# Fitting a helical minibinder to an LpdD-like domain

A binding site built largely from β-strands poses a problem of mixed chemistry. On the LpdD-like chaperone-like domain-containing protein from Paenibacillaceae, aliphatic side chains lie among threonines, charged residues and loops. A binder has to cover the nonpolar surface without paying too much to strip water from polar groups.

Target sequence: MGTFDDLELKAIRLGLDHLIVITGGAAHVGAASTSFPAANGAIETYTAAVPGHKEHLLTDGLADQISRQLGVTAVVVMGIHYDGLKPEEIEEISRRTERMVDSYIAEIKSANG

Starting binder, a helical design of 63 residues: MKFTDEDLAILVARLFVESEGDAKKTLEKSKRIIDEKVDDEEERERFERRLLELLDYLKEMFQ

All structures and effects on binding described here came from computational prediction, not from laboratory measurement. Each mutant carried one edit to the binder and was compared with the template, the best design up to that point.

## Mutant 1

Arginine in place of Glu6 was predicted to be a probable wash. In binder helix 1, the glutamate had lain against the like-charged target Asp17, whereas arginine touched target Phe36 and hydrogen-bonded to Thr73. Binder Ala9 and Tyr57 lost contact with target Leu14 and Lys10, respectively. The starting design remained the template.

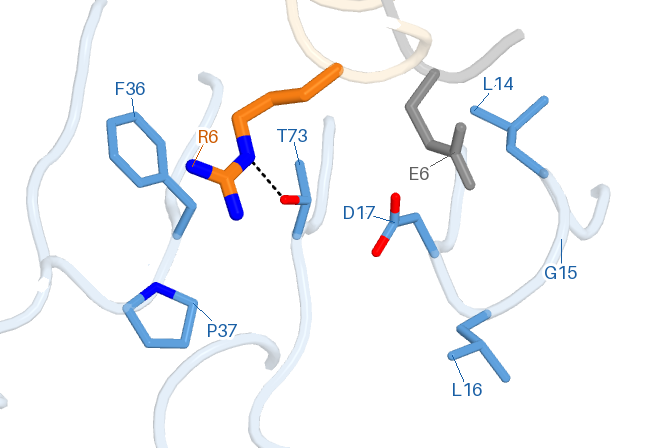
Arginine (orange) in place of Glu6 (gray), with target residues including Asp17, Phe36 and Thr73 in blue. Each close-up shows one of several predicted models, with close polar atoms joined by dashes; some don't hold up in repeat predictions, and the text doesn't count them.

## Mutant 2

The modeled complex suggested that methionine in place of Val17 greatly loosened binding relative to the template. From helix 1, valine had rested on target Ala31, Ala32, Ala48 and Ala49. The mutant could not be placed reliably, so its contacts were unknown, but this alanine patch plausibly left too little room for a long side chain.

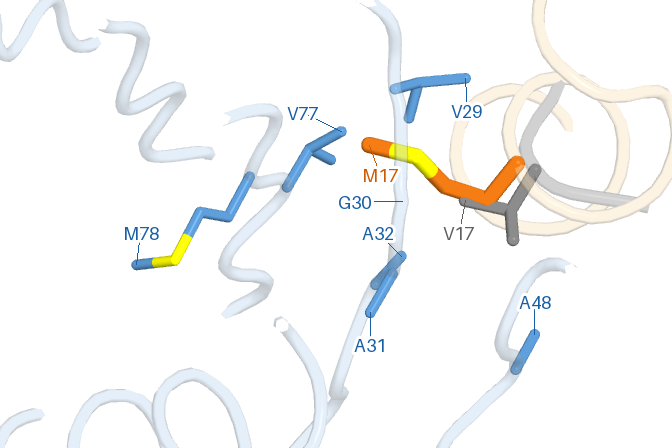
Methionine in place of Val17, overlaid on the template's pose near target Ala31, Ala32 and Ala48.

## Mutant 3

The predicted consequence of phenylalanine in place of Tyr57 was strengthened binding. Tyrosine, in binder helix 3, had touched target Lys10 and Ile12; phenylalanine also reached Ala11, Leu19 and Val21. Without its hydroxyl, the ring apparently settled more fully onto this largely nonpolar strand surface. This mutant became the template.

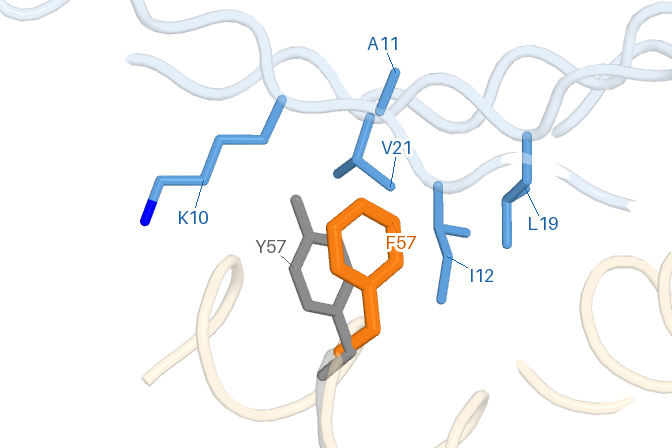
Phenylalanine in place of Tyr57, with target Lys10, Ala11, Ile12, Leu19 and Val21.

## Mutant 4

With arginine in place of Glu6 on the new template, computed affinity was maintained. Both side chains lay against target Thr73 and hydrogen-bonded to it. Arginine removed the like-charge pairing with target Asp17 to no evident benefit, and the edit was not kept.

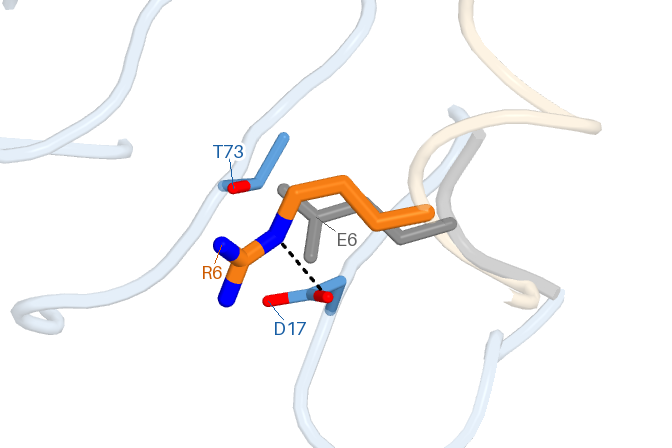
Arginine in place of Glu6, beside target Asp17 and Thr73.

## Mutant 5

Glutamine in place of Met61 was examined next, and the prediction was essentially unchanged binding. The helix 3 methionine had spanned target Glu8, Lys10, Val21 and Thr23, while glutamine held only Lys10 and Val21. The lost contacts seemed to be worth little, and the template stood.

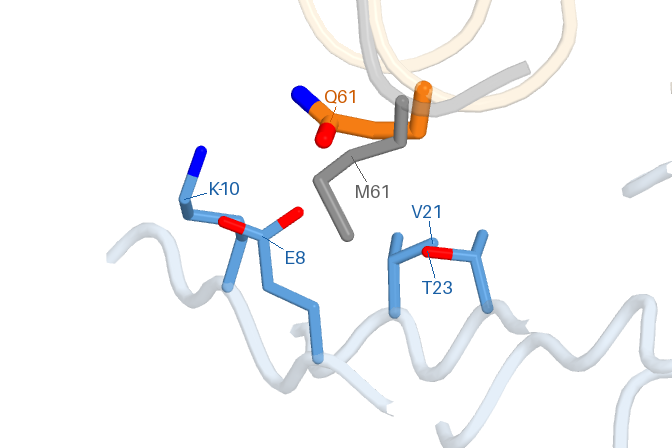
Glutamine in place of Met61, with target Glu8, Lys10, Val21 and Thr23.

## Mutant 6

With methionine in place of Phe62, the modeled interaction was undermined. Near the end of helix 3, the ring had nestled among target Val21, Thr23, Ala27, His28, Val29, Val77, Met78 and Gly79. Methionine reached only Thr23 and Val29, and binder Met61 lost target Glu8. A slender, flexible chain probably could not fill the space the ring had occupied.

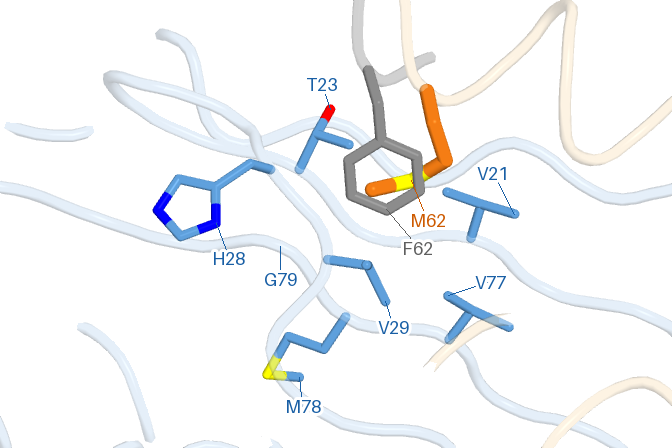
Methionine in place of Phe62, with target Val21, Thr23, Val29 and Val77.

## Mutant 7

Leucine in place of Ala9 was predicted to be a probable improvement. The helix 1 alanine had touched target Leu14; leucine extended instead to target Leu19 and Val75, while binder Asp5 and Arg50 came against Leu14. Burying more nonpolar surface likely outweighed a lost hydrogen bond between binder Arg50 and the backbone of target Arg13. Leu9 joined Phe57 in the template.

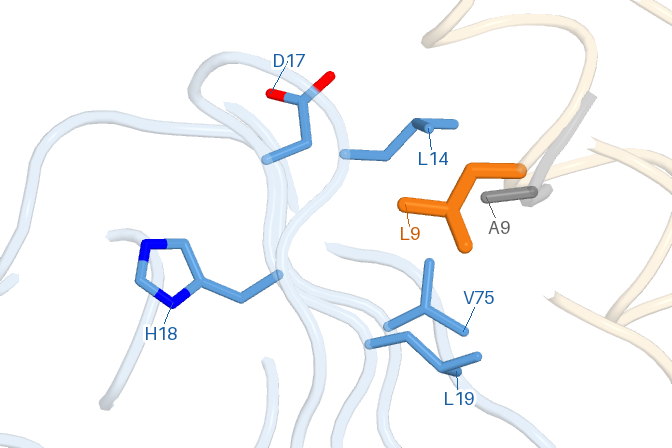
Leucine in place of Ala9, with target Leu14, Leu19 and Val75.

## Mutant 8

The modeled complex suggested that arginine in place of Glu6, now alongside binder Leu9, did not appreciably change binding. Arginine left target Asp17 for Phe36 and preserved the hydrogen bond to Thr73. The sign of the charge here again seemed unimportant, and glutamate stayed.

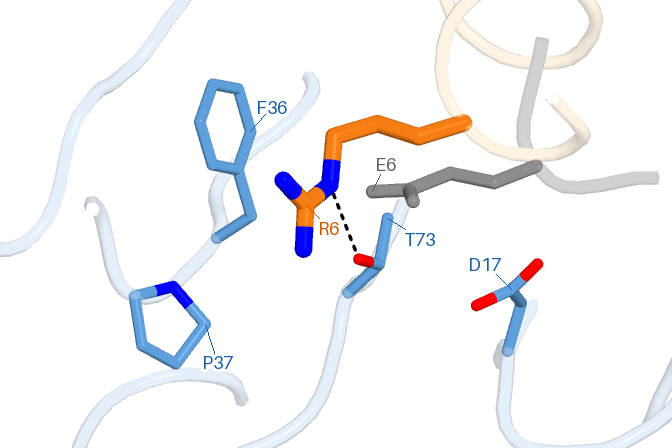
Arginine in place of Glu6, with target Asp17, Phe36, Pro37 and Thr73.

## Mutant 9

The expected consequence of isoleucine in place of Met61 was preserved binding. Like glutamine, isoleucine kept target Lys10 and Val21 but gave up Glu8 and Thr23. Nearby, binder Leu58 and Phe62 lost some packing, while Arg50 regained its hydrogen bond to the target backbone. Position 61 appeared tolerant of both polar and branched side chains, and the template kept methionine.

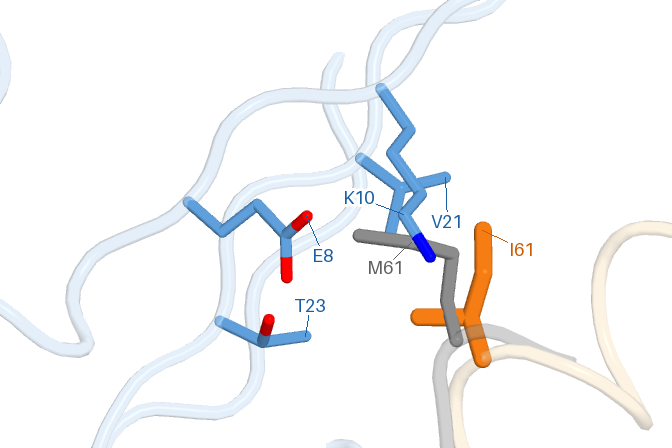
Isoleucine in place of Met61, with target Glu8, Lys10, Val21 and Thr23.

## Mutant 10

With tyrosine in place of Phe57, predicted affinity decreased. The ring kept target Ile12 and gained Leu14, but left Lys10, Ala11, Leu19 and Val21. Binder Leu9 also lost target Leu19. The result mirrored mutant 3, consistent with a hydroxyl being costly to accommodate on this patch.

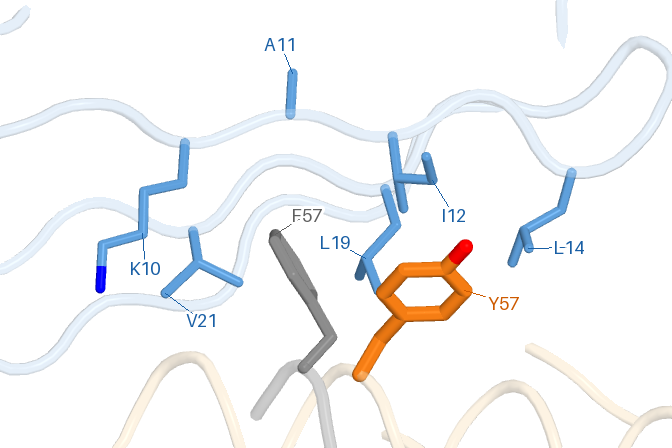
Tyrosine in place of Phe57, with target Lys10, Ile12, Leu14, Leu19 and Val21.

## Mutant 11

Tryptophan in place of Phe57 was examined next, and the prediction was sharply reduced binding. The indole touched the same target residues as phenylalanine, so its own contacts did not explain the loss. Its bulk may have disturbed helix 1, where, among other shifts, binder Leu9 lost target Leu19 and binder Glu6 lost its hydrogen bond to target Thr73.

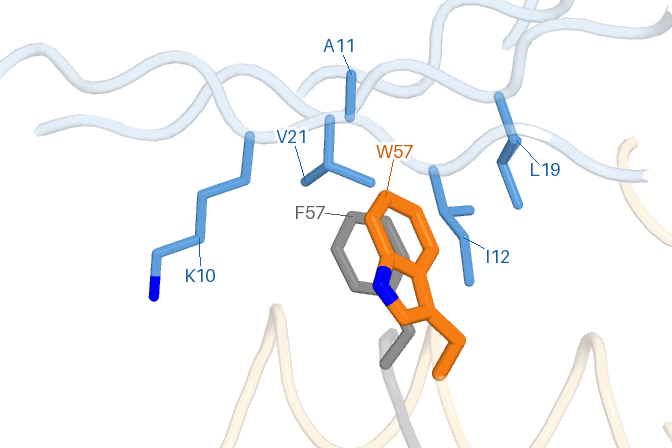
Tryptophan in place of Phe57, with target Lys10, Ala11, Ile12, Leu19 and Val21.

## Mutant 12

With isoleucine in place of Phe62, the computed interaction was severely undermined. Of the target pocket that had surrounded the ring, only Val29 remained in contact, and the contacts of binder helix 1 rearranged as well. Hydrophobicity alone was evidently insufficient: a short, branched side chain lacks the reach and flat face of a phenyl ring.

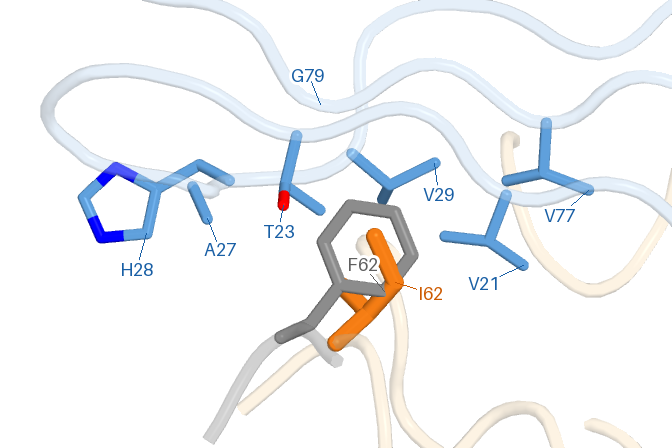
Isoleucine in place of Phe62, with target Val21, Thr23, Val29 and Val77.

## Mutant 13

Glutamate in place of Ile10 was predicted to be a probable improvement, and a large one. Both side chains lay against target Thr34 from helix 1, so the direct contacts did not explain the gain. Elsewhere, binder Arg14 reached target Ala48, binder Leu9 moved from target Leu19 and Val75 to Leu14 and Asp17, and binder Glu6 lost its hydrogen bond to target Thr73. The helix may have seated differently. Glu10 was carried forward in the template.

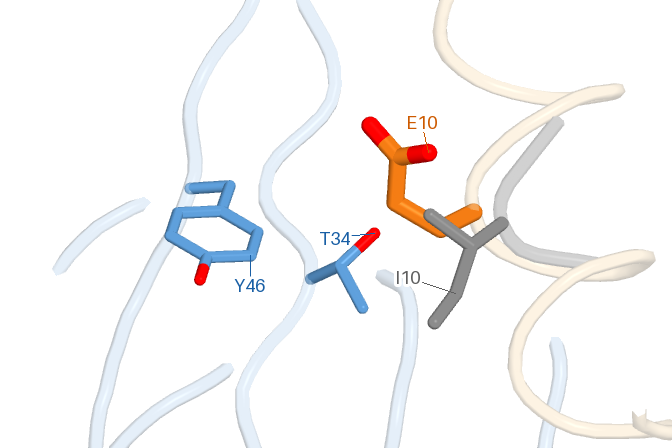
Glutamate in place of Ile10, with target Thr34 and Tyr46.

## Mutant 14

The modeled complex suggested that tyrosine in place of Phe57 loosened binding relative to the new template. Tyrosine retained target Lys10, Ile12 and Val21 and hydrogen-bonded to the backbone of Ala11, but no longer packed against Ala11 or Leu19. Binder Leu58 also lost target Leu19. The new hydrogen bond apparently did not repay the lost packing and the cost of taking a hydroxyl out of water.

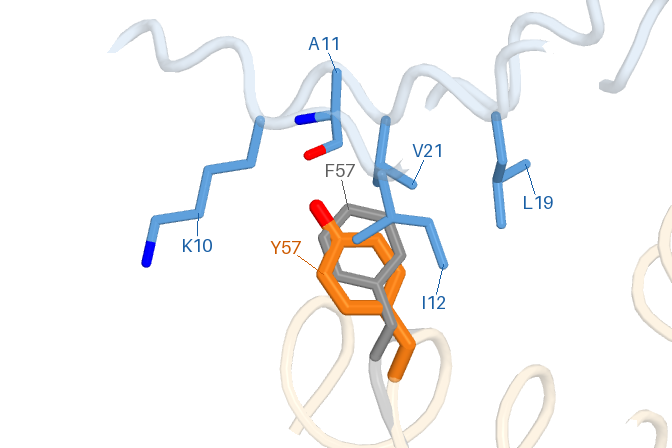
Tyrosine in place of Phe57, with target Lys10, Ala11, Ile12, Leu19 and Val21.

## Mutant 15

The predicted consequence of valine in place of Glu10 was weakened binding. Valine only grazed target Thr34, on which glutamate had rested. Binder Arg14 lost target Ala48, and binder Leu9 returned to target Leu19 and Val75. This resembled the earlier arrangement with isoleucine, suggesting that nonpolar, β-branched residues suited the position less well.

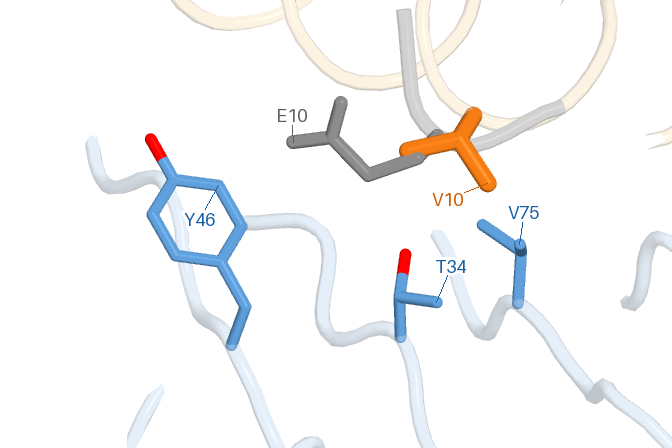
Valine in place of Glu10, with target Thr34, Tyr46 and Val75.

## Mutant 16

With glutamine in place of Glu6, computed affinity was maintained. The neutral amide left target Asp17, touched Phe36 and added a hydrogen bond to the existing contact with Thr73. As with arginine, relieving the apparent repulsion brought no clear advantage, and the template was unchanged.

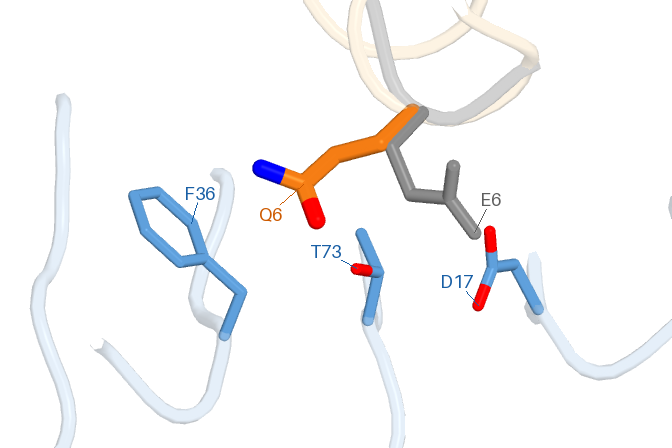
Glutamine in place of Glu6, with target Asp17, Phe36 and Thr73.

## Mutant 17

Leucine in place of Glu6 was examined next, and the prediction was reduced binding. Like glutamine, leucine left target Asp17 and touched Phe36 and Thr73, but it made no hydrogen bond. Since the template's glutamate also lacked that bond, a likelier explanation was a general preference for polarity, which glutamate, arginine and glutamine all supplied.

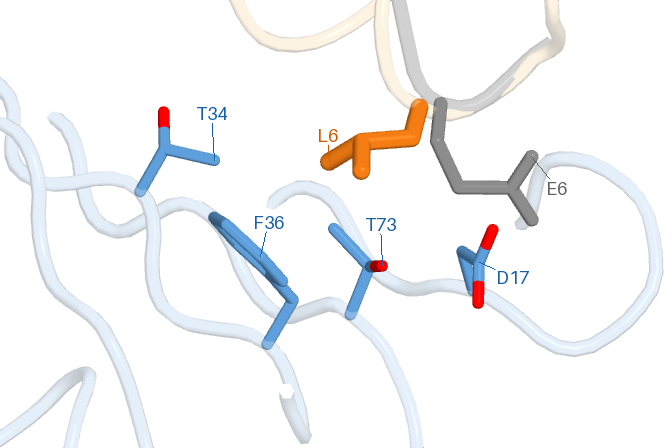
Leucine in place of Glu6, with target Asp17, Thr34, Phe36 and Thr73.

## Mutant 18

With tyrosine in place of Phe16, the modeled interaction was undisturbed. Either ring lay against target Val29 from helix 1. The added hydroxyl found no partner on the target and may have remained in water. The template kept phenylalanine.

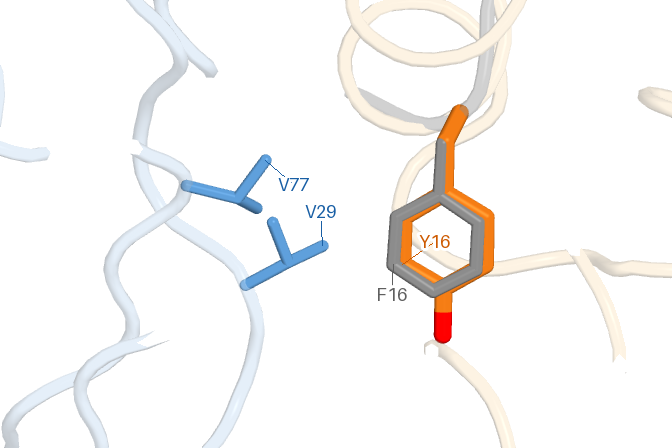
Tyrosine in place of Phe16, with target Val29 and Val77.

## Mutant 19

Tyrosine in place of Phe62 was predicted to be a probable impairment, and a severe one. The ring kept most of its neighbors, exchanging target Met78 for Gly79, and tyrosine hydrogen-bonded to the backbone of target Ile22 and Gly79. These contacts alone did not account for the loss. The hydroxyl may have crowded a pocket that phenylalanine already filled, or cost more to bury than its bonds returned.

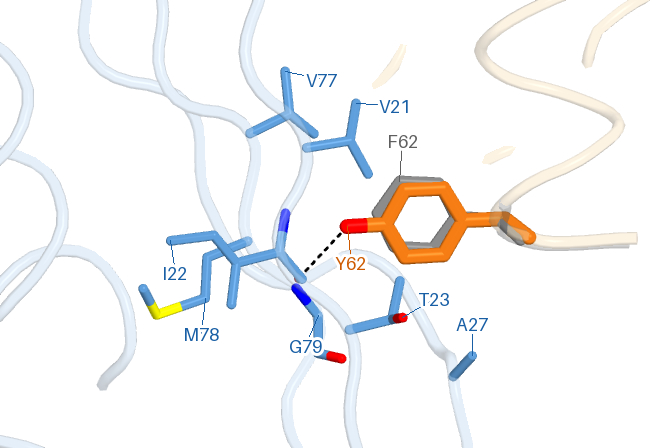
Tyrosine in place of Phe62, with target Val21, Ile22, Thr23, Met78 and Gly79.

## The best design and what the target wants

Mutant 13 was the best design overall, predicted to bind far better than the start and with a confidently modeled interface. It carried leucine in place of Ala9, glutamate in place of Ile10 and phenylalanine in place of Tyr57.

Final sequence: MKFTDEDLLELVARLFVESEGDAKKTLEKSKRIIDEKVDDEEERERFERRLLELLDFLKEMFQ

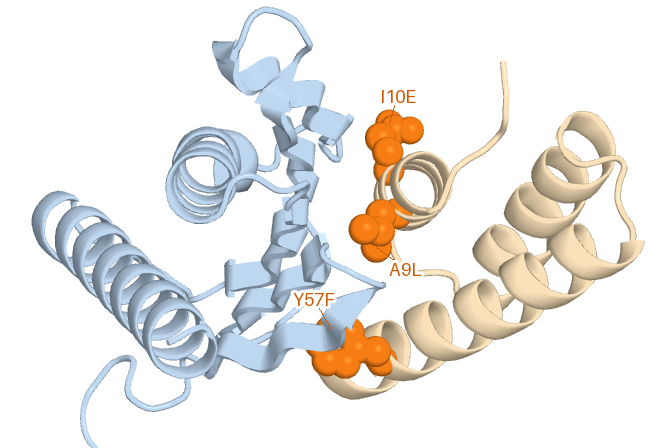
The final complex, with the target pale blue, the binder pale orange and the side chains that differ from the start as orange spheres.

On binder helix 3, the predictions favored plain phenyl rings: Phe57 on the patch around target Ile12, Leu19 and Val21, and Phe62 in the pocket bordered by target Thr23, Val29 and Val77. On helix 1, they favored leucine over alanine at position 9, glutamate at 10 beside target Thr34, and a compact valine at 17 over the target's alanines. Other binder positions were more forgiving: 6 accepted polar residues regardless of charge, 16 accepted phenylalanine or tyrosine, and 61 accepted methionine, glutamine or isoleucine.

The predictions disfavored tyrosine at binder positions 57 and 62, even when it formed hydrogen bonds. They also argued against oversized replacements (tryptophan at 57, methionine at 17), nonaromatic substitutes at 62, and the branched nonpolar side chains tried at 6 and 10.